The starting design is a nanobody (VHH) of 124 residues, modelled against PqqD, the peptide chaperone of pyrroloquinoline quinone biosynthesis, from an unclassified Caballeronia.

Target sequence: MNIPMARARPRLRAPFRIEWDAYRRTVAIVHPLGRAELNRSAGEILSLCDGTRALDDIIDALEARFHATGLAADVSRFIDEARSRGWLD

Starting design: QVQLQESGGGLVQAGGSLRLSCAASGRTSSIGSVGWFRQAPGKEREFVATVDWIIGDTVYADFVKGRFTLSRDNAKNMVYLQMNSLKPEDTAVYYCGAKSFLGTGYSESDFDYWGQGTQVTVSS

Computed backbone of the complex, before any changes:
Amino acid sequence: MNIPMARARPRLRAPFRIEWDAYRRTVAIVHPLGRAELNRSAGEILSLCDGTRALDDIIDALEARFHATGLAADVSRFIDEARSRGWLD
Amino acid sequence: QVQLQESGGGLVQAGGSLRLSCAASGRTSSIGSVGWFRQAPGKEREFVATVDWIIGDTVYADFVKGRFTLSRDNAKNMVYLQMNSLKPEDTAVYYCGAKSFLGTGYSESDFDYWGQGTQVTVSS
Repeated sequence: MNIPMARARPRLRAPFRIEWDAYRRTVAIVHPLGRAELNRSAGEILSLCDGTRALDDIIDALEARFHATGLAADVSRFIDEARSRGWLD
Repeated sequence: QVQLQESGGGLVQAGGSLRLSCAASGRTSSIGSVGWFRQAPGKEREFVATVDWIIGDTVYADFVKGRFTLSRDNAKNMVYLQMNSLKPEDTAVYYCGAKSFLGTGYSESDFDYWGQGTQVTVSS
């Protein structure tokens, strides 16, 4: 039996971190060996992946902040992609 | 990979409206933004509008602000460009493009996947 995704708590894998530049209005994923700029939604999602939030809580936070509905499938797919890249635990 | 297919182009009188659609399929998990470019005969392809695939933030080129509205329906993997108050100068082939969530630019070279284009013709 699969554990529901709502119980997983995505966490950015060390030493990756998310860096926001308020002056340039940019966001990047940063590693000692390099960095890559991200689009806004990728940065917003990964900033919530701190190990304290279940997937459903991440989705709810994004929907509330961006006044949106129906984000569950897309956020879940993004998180799976980020895991496949080795960015999340 | 990602496949994009445009629809909704056609002939319309000046002042009229059209709604363009872009259907995305394939491995859409890598998409960061979907947008529209247009190319008139003898001109370079120019940016029209883009939307963040997940949170829905939009960016419009200055020349289309106020007349065109970009929206998405991610349950159907669709992006729409509602074009109102059309002018003959809007006549062009309109292309749907998609870019990865890696990167922030809006130039043609920042987009990785393209549709075939749909013709919009605005007559006087």

Residues are numbered sequentially along each chain, not by an antibody scheme. In the nanobody's CDR3, Phe101 lies against the target's Ala42, Phe78, Glu81, Arg85 and Trp87, while the loop's backbone pairs with target Glu37 and Asn39. CDR2 meets the helical face around target Arg40, Ser41 and Ile45, and CDR1 reaches target Asn39, Arg77 and Glu81.

Every structure here is predicted, and every verdict on binding is computed from those structures rather than measured. Each design is one edit away from the template, meaning the best design up to that point.

Q: Should leucine in place of the binder's Ile55 be avoided?

A: Not necessarily; it is predicted to be neutral. Leucine keeps this CDR2 position's contacts with target Arg40, Ser41 and Phe66 and adds Glu44, while binder Asp52 loses some of its hold on Ser41. The spot seems to accept either hydrophobic shape. The template keeps isoleucine.

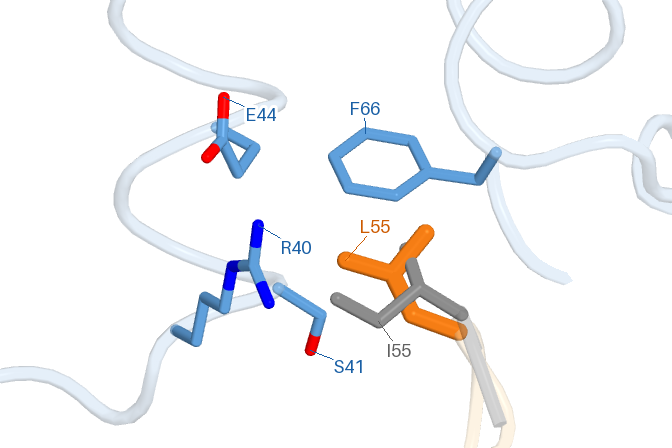
Leucine in place of Ile55 near target Arg40, Ser41, Glu44 and Phe66, with the old side chain gray, the new one orange and the target's residues blue. Dashes in these pictures mark polar contacts in a single prediction; the text goes by what most predictions agree on, which may be fewer bonds.

Q: Does phenylalanine in place of Leu102 make this binder stickier to the target?

A: No, it is modelled as about equally sticky. In CDR3, leucine rests on target Trp87, and the larger ring also reaches Ala36, Leu38 and Arg85. Binder Thr104, however, loses its hydrogen bond to target Glu37, which may offset the wider contact. The template is unchanged.

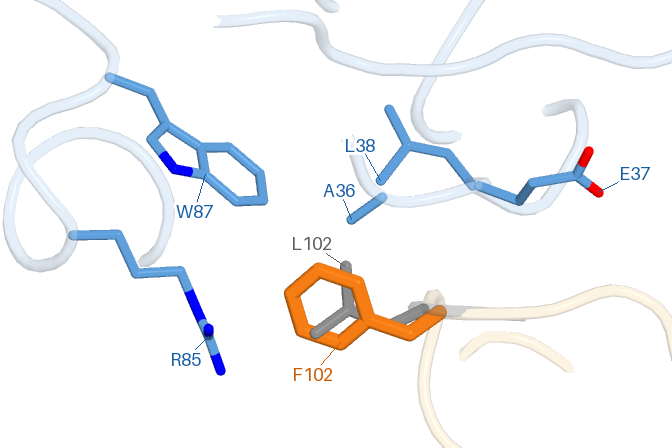
Phenylalanine in place of Leu102, with target Ala36, Glu37, Leu38, Arg85 and Trp87.

Q: If you tried asparagine in place of the binder's Gly32, what would you anticipate for binding?

A: A large predicted decline. This CDR1 glycine hydrogen-bonds to target Asn39 through its backbone. Asparagine lies against Asn39 and bonds to it and to Ser41, but binder Ser29 loses its hydrogen bond to target Glu81. A side chain probably crowds a place where the loop needs to come close, so glycine stays.

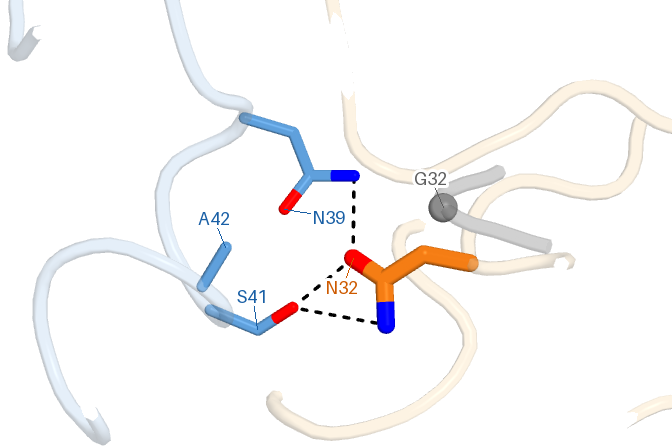
Asparagine in place of Gly32, with target Asn39, Ser41 and Ala42.

Q: Does the design with tyrosine in place of binder Asp57 retain less affinity than the template?

A: Yes, it is predicted to retain less. The CDR2 aspartate forms a salt bridge with target Arg40, whereas tyrosine only leans on that arginine, and the bond from binder Ser29 to target Glu81 disappears too. An uncharged ring appears to be a poor substitute for the charge pair, and the edit is dropped.

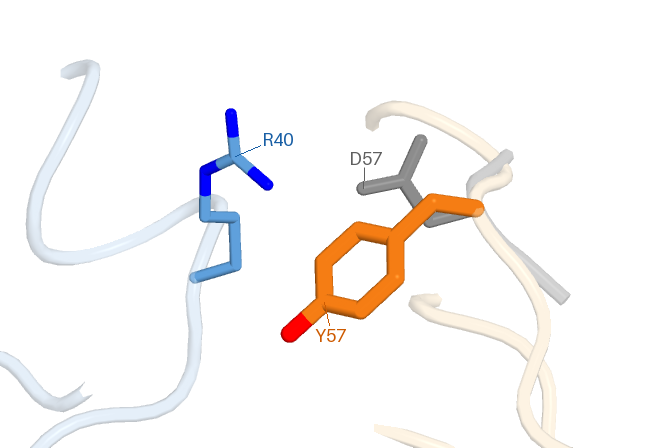
Tyrosine in place of Asp57, with target Arg40.

Q: Should asparagine in place of the binder's Phe101 be avoided?

A: Yes, predicted binding drops sharply. Phenylalanine sits among target Ala42, Phe78, Trp87 and the side chains of Glu81 and Arg85. With asparagine the binder cannot be placed reliably, so there are no new contacts to interpret. A small polar group presumably cannot fill this largely hydrophobic pocket. The template stands.

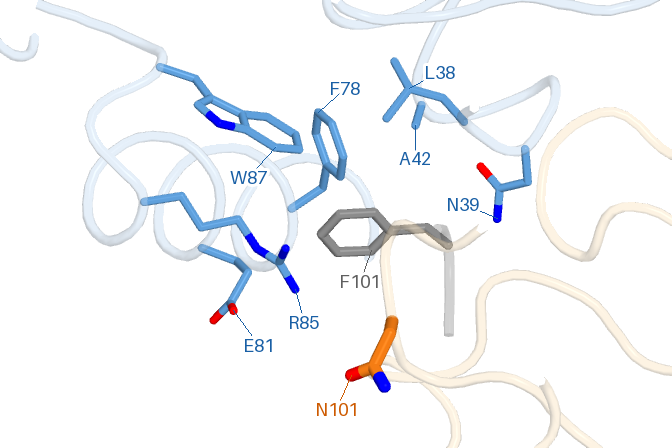
Asparagine in place of Phe101, with target Leu38, Asn39, Ala42, Phe78, Glu81, Arg85 and Trp87.

Q: Does leucine in place of Phe101 make the binder stickier?

A: No, it is far less sticky in the model. Leucine keeps a backbone hydrogen bond to target Asn39, but of the ring's packing partners only Phe78 remains. Binder Gly32 and Asp52 lose their bonds to Asn39, and Ser29 its bond to Glu81, despite some new CDR2 contacts. Hydrophobicity alone seems insufficient: the pocket probably needs the breadth of the ring, which is kept.

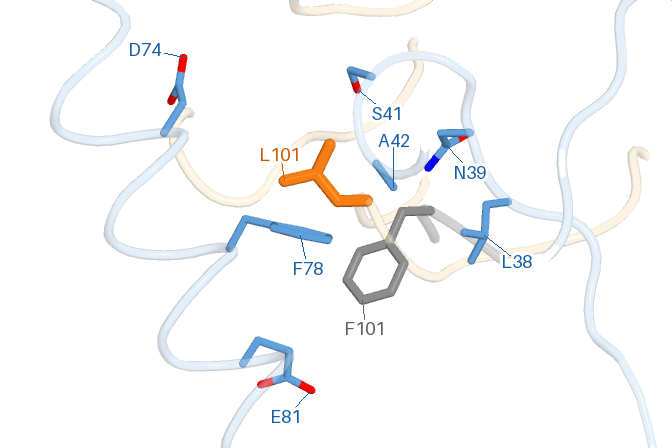
Leucine in place of Phe101, with target Leu38, Asn39, Ser41, Ala42, Asp74, Phe78 and Glu81.

Q: What would you anticipate from lysine in place of the binder's Leu102?

A: A steep decline in predicted binding. Leucine lies on target Trp87, while the lysine design yields no trustworthy arrangement of the complex. One plausible reason is that a charge is unwelcome on this mostly nonpolar patch, especially a positive one near target Arg85. Leucine stays.

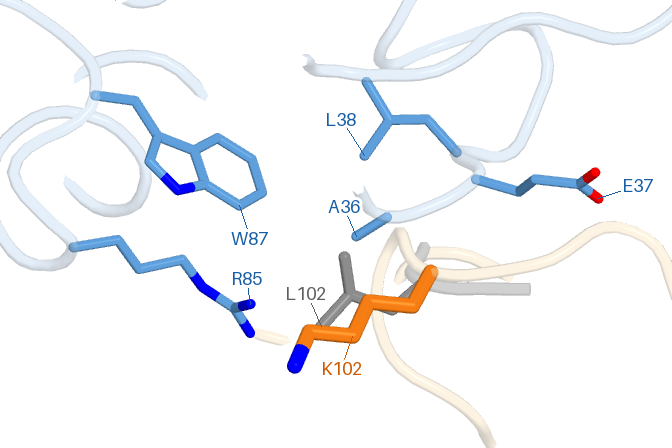
Lysine in place of Leu102, with target Ala36, Glu37, Leu38, Arg85 and Trp87.

Q: With phenylalanine in place of Gly103, does the binder retain less affinity than the template?

A: Yes, its computed affinity is lower. The backbone pairing between this CDR3 position and target Glu37 survives, and the ring adds contact with Glu37 and Leu38. Yet binder Thr104 and Ser29 lose their hydrogen bonds to target Glu37 and Glu81, respectively. The bulk may shift the binder slightly out of position, and the template keeps glycine.

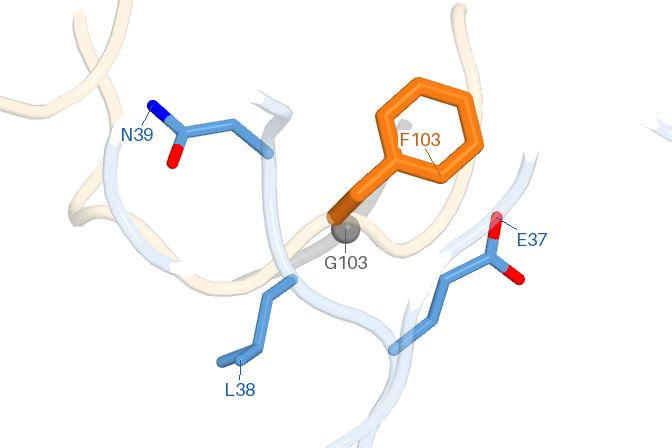
Phenylalanine in place of Gly103, with target Glu37, Leu38 and Asn39.

Q: Should aspartate in place of the binder's Ser100 be avoided?

A: No, it boosts predicted binding. Serine at this CDR3 position makes no consistent contact with the target, but aspartate forms a salt bridge with target Arg85. The gain likely comes from putting an opposite charge beside an arginine that borders the pocket for binder Phe101. This design becomes the template.

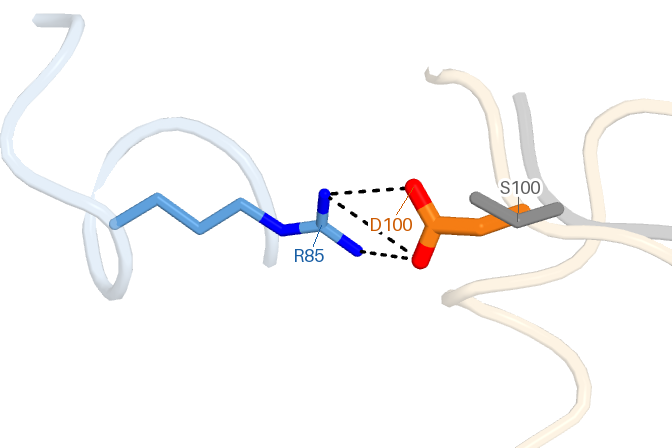
Aspartate in place of Ser100, with target Arg85.

Q: Does glutamate in place of Ile54 make the binder stickier?

A: No, it is predicted to be much less sticky. The CDR2 isoleucine nestles against target Ile45, Asp74 and Phe78. Glutamate still meets Ile45 and Phe78 and hydrogen-bonds to Ser41, but binder Asp52 loses its bond to target Asn39 and its packing against Ser41. A polar group probably fits poorly among these greasy neighbours. The edit is discarded.

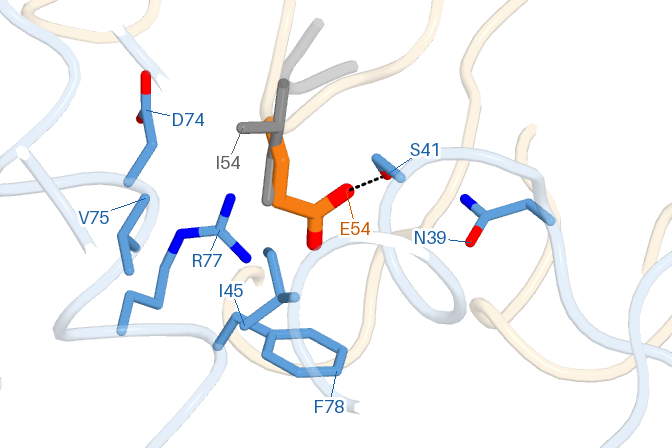
Glutamate in place of Ile54, with target Asn39, Ser41, Ile45, Asp74, Val75, Arg77 and Phe78.

Q: If you tried arginine in place of the binder's Ser33, what would you anticipate?

A: Essentially no change in predicted binding. Serine at this CDR1 position only grazes target Asn39, and arginine does the same. The longer side chain apparently finds neither a partner nor an obstacle, so the template stays as it is.

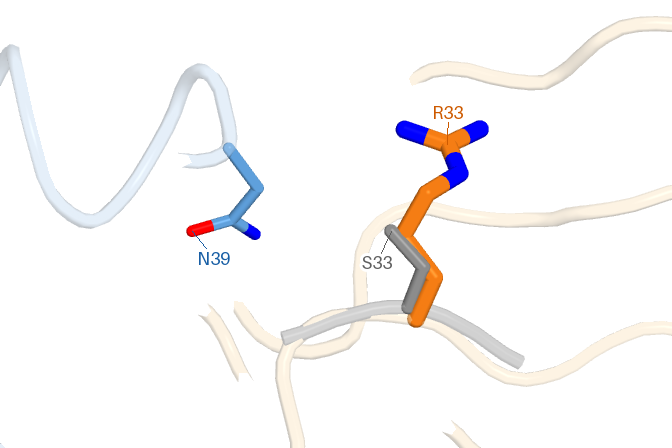
Arginine in place of Ser33, with target Asn39.

Q: Does the design with phenylalanine in place of binder Asp100 retain less affinity than the template?

A: Yes, far less by prediction. The salt bridge to target Arg85 goes, the ring finds no lasting contact in return, and binder Ser29 loses its bond to target Glu81. This position seems to reward negative charge and offer nothing for a ring to rest on. Aspartate remains.

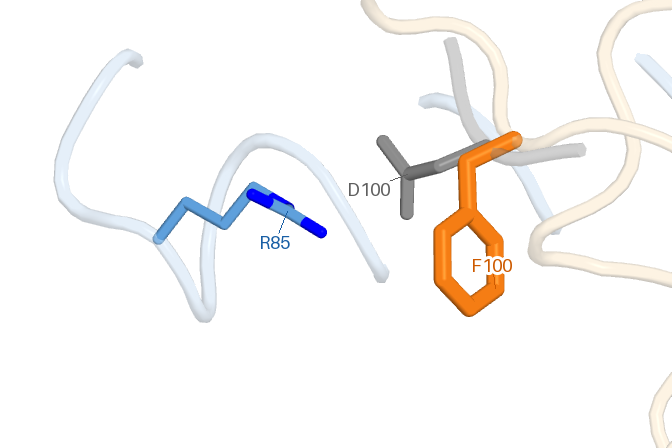
Phenylalanine in place of Asp100, with target Arg85.

Q: Should glutamine in place of the binder's Ile54 be avoided?

A: Yes, modelled binding falls steeply. Like glutamate, glutamine bonds to target Ser41 and touches Ile45 and Phe78, but gives up isoleucine's contact with Asp74. Binder Asp52 loses contacts with target Asn39 and Ser41, and a new salt bridge from binder Arg72 to target Asp74 does not compensate. Since glutamine is uncharged, polarity or shape looks like the shared problem. Isoleucine stays.

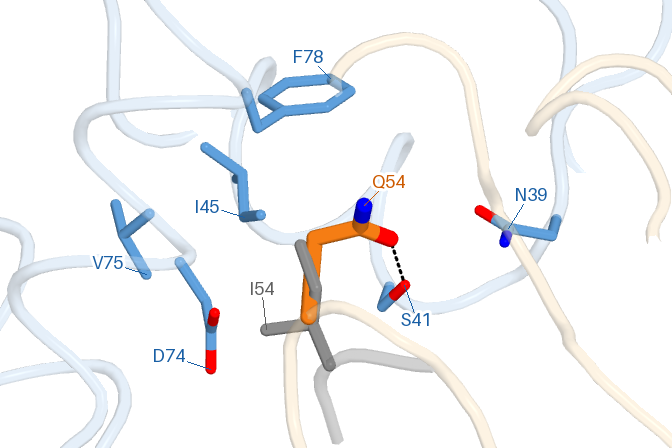
Glutamine in place of Ile54, with target Asn39, Ser41, Ile45, Asp74, Val75 and Phe78.

Q: Does phenylalanine in place of Arg27 make the binder stickier?

A: Yes, it is predicted to be stickier. The CDR1 arginine forms a salt bridge with target Glu81, whereas the ring lies against target Arg77. Binder Ser30 now meets target Phe78 and bonds to Glu81 through its backbone, and Asp52 gains a bond to the backbone of target Arg40. Binder Ser29 loses its bond to Glu81, Asn74 its packing on target Asp74, and Asp100 its salt bridge to Arg85. A better seating of CDR1 may outweigh these losses. This design is the new template.

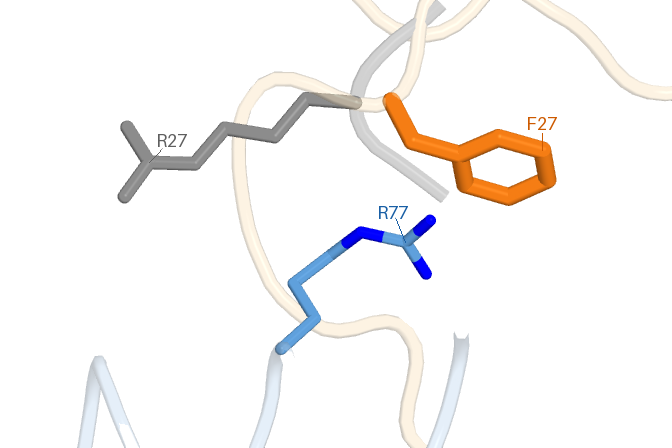
Phenylalanine in place of Arg27, with target Arg77 and the old binder laid onto the new pose.

Q: What would you anticipate from serine in place of the binder's Asp52?

A: A decline in predicted binding. The CDR2 aspartate hydrogen-bonds to target Asn39, Ser41 and the backbone of Arg40, and fits closely against Ser41. Serine keeps the bonds to Asn39 and Ser41 but loses the Arg40 bond and the close fit, although binder Ser33 gains a bond to Asn39. The larger, charged group seems to serve this polar cluster better, and it is retained.

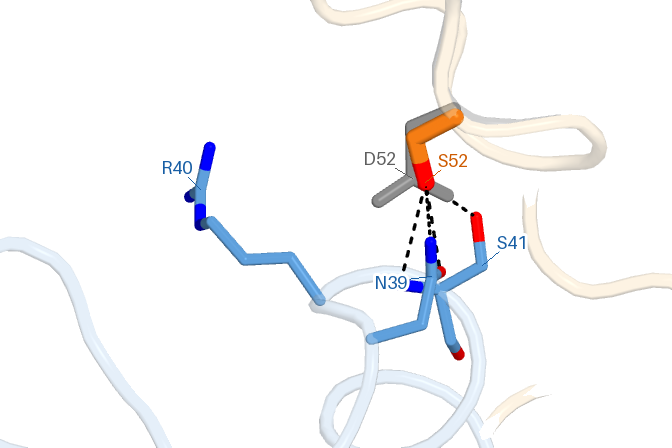
Serine in place of Asp52, with target Asn39, Arg40 and Ser41.

Q: With valine in place of Leu102, does the binder retain less affinity than the template?

A: No, it is expected to retain about the same. In this template leucine only brushes the patch around target Trp87, while valine settles against that tryptophan. The salt bridge from binder Asp100 to target Arg85 returns, but binder Ser30 loses its bond to target Glu81, among other shifts. Nonpolar side chains of several sizes appear acceptable here. The template is unchanged.

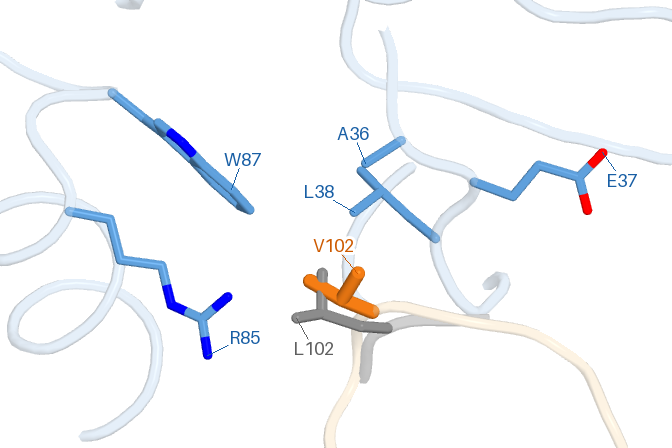
Valine in place of Leu102, with target Ala36, Glu37, Leu38, Arg85 and Trp87.

Q: Should aspartate in place of the binder's Ser33 be avoided?

A: No, it improves predicted binding. Like serine, aspartate hardly reaches target Asn39, and binder Asp52, Ile54 and Ile55 lose backbone-mediated hydrogen bonds to target Arg40 or Ser41. The contacts do not explain the gain. The design becomes the template.

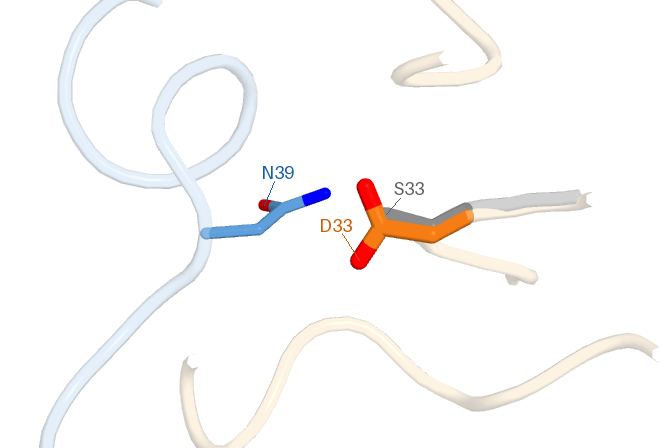
Aspartate in place of Ser33, with target Asn39.

Q: Does aspartate in place of Leu102 make the binder stickier?

A: No, it is computed to be less sticky. Leucine skims the patch around target Trp87, while aspartate forms a salt bridge with Arg85, and binder Asp52 regains its bond to the backbone of target Arg40. With lysine also faring poorly, charge of either sign seems costly here, even when it finds a partner. Leucine stays.

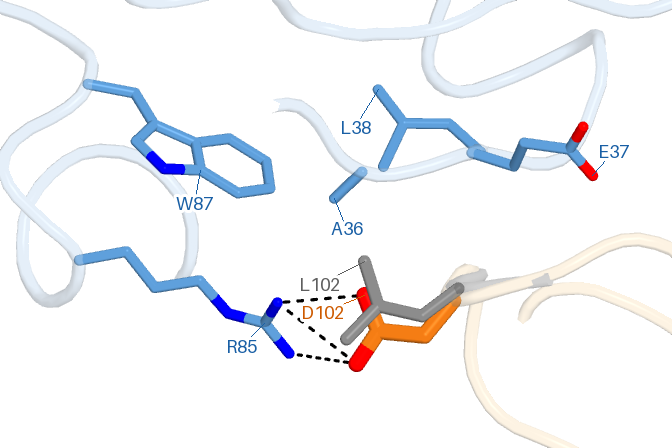
Aspartate in place of Leu102, with target Ala36, Glu37, Leu38, Arg85 and Trp87.

The best design overall carries phenylalanine in place of Arg27, aspartate in place of Ser33 and aspartate in place of Ser100. It is predicted to bind far better than the starting design, with a confidently modelled interface.

Final design: QVQLQESGGGLVQAGGSLRLSCAASGFTSSIGDVGWFRQAPGKEREFVATVDWIIGDTVYADFVKGRFTLSRDNAKNMVYLQMNSLKPEDTAVYYCGAKDFLGTGYSESDFDYWGQGTQVTVSS

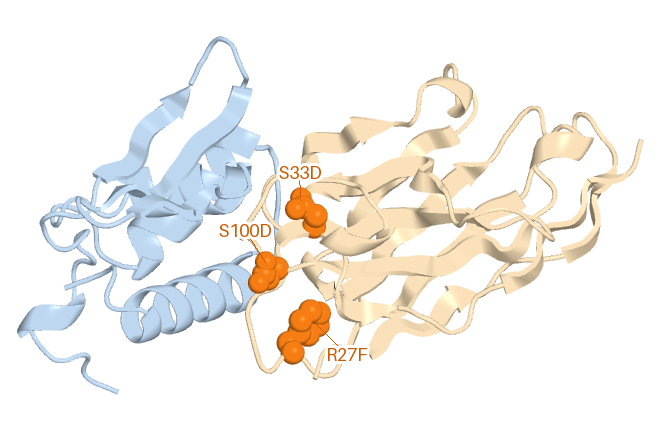
The whole final complex, with the target pale blue, the binder pale orange and the side chains that differ from the start as orange spheres.

Against this target, the predictions favor a hydrophobic core with polar partners around it. The binder's Phe101 fills the pocket beside target Phe78 and Trp87, and its Ile54 covers the patch at target Ile45. Binder Asp52 serves target Asn39 and Ser41, and Asp57 pairs with Arg40. Glycine is favored at binder positions 32 and 103, where the backbone makes the hydrogen bonds. Position 27 does better with a ring against target Arg77, and positions 33 and 100 with aspartate, although neither aspartate has a firm contact in the final model. Positions 55 and 102 tolerate the hydrophobic alternatives tried.

The predictions argue against smaller side chains at binder positions 52 and 101, polar ones at 54, charged ones at 102, rings at 57 and 100, and added bulk at the two glycines. A new hydrogen bond or salt bridge is not enough to expect tighter binding, because the contacts around it can shift too.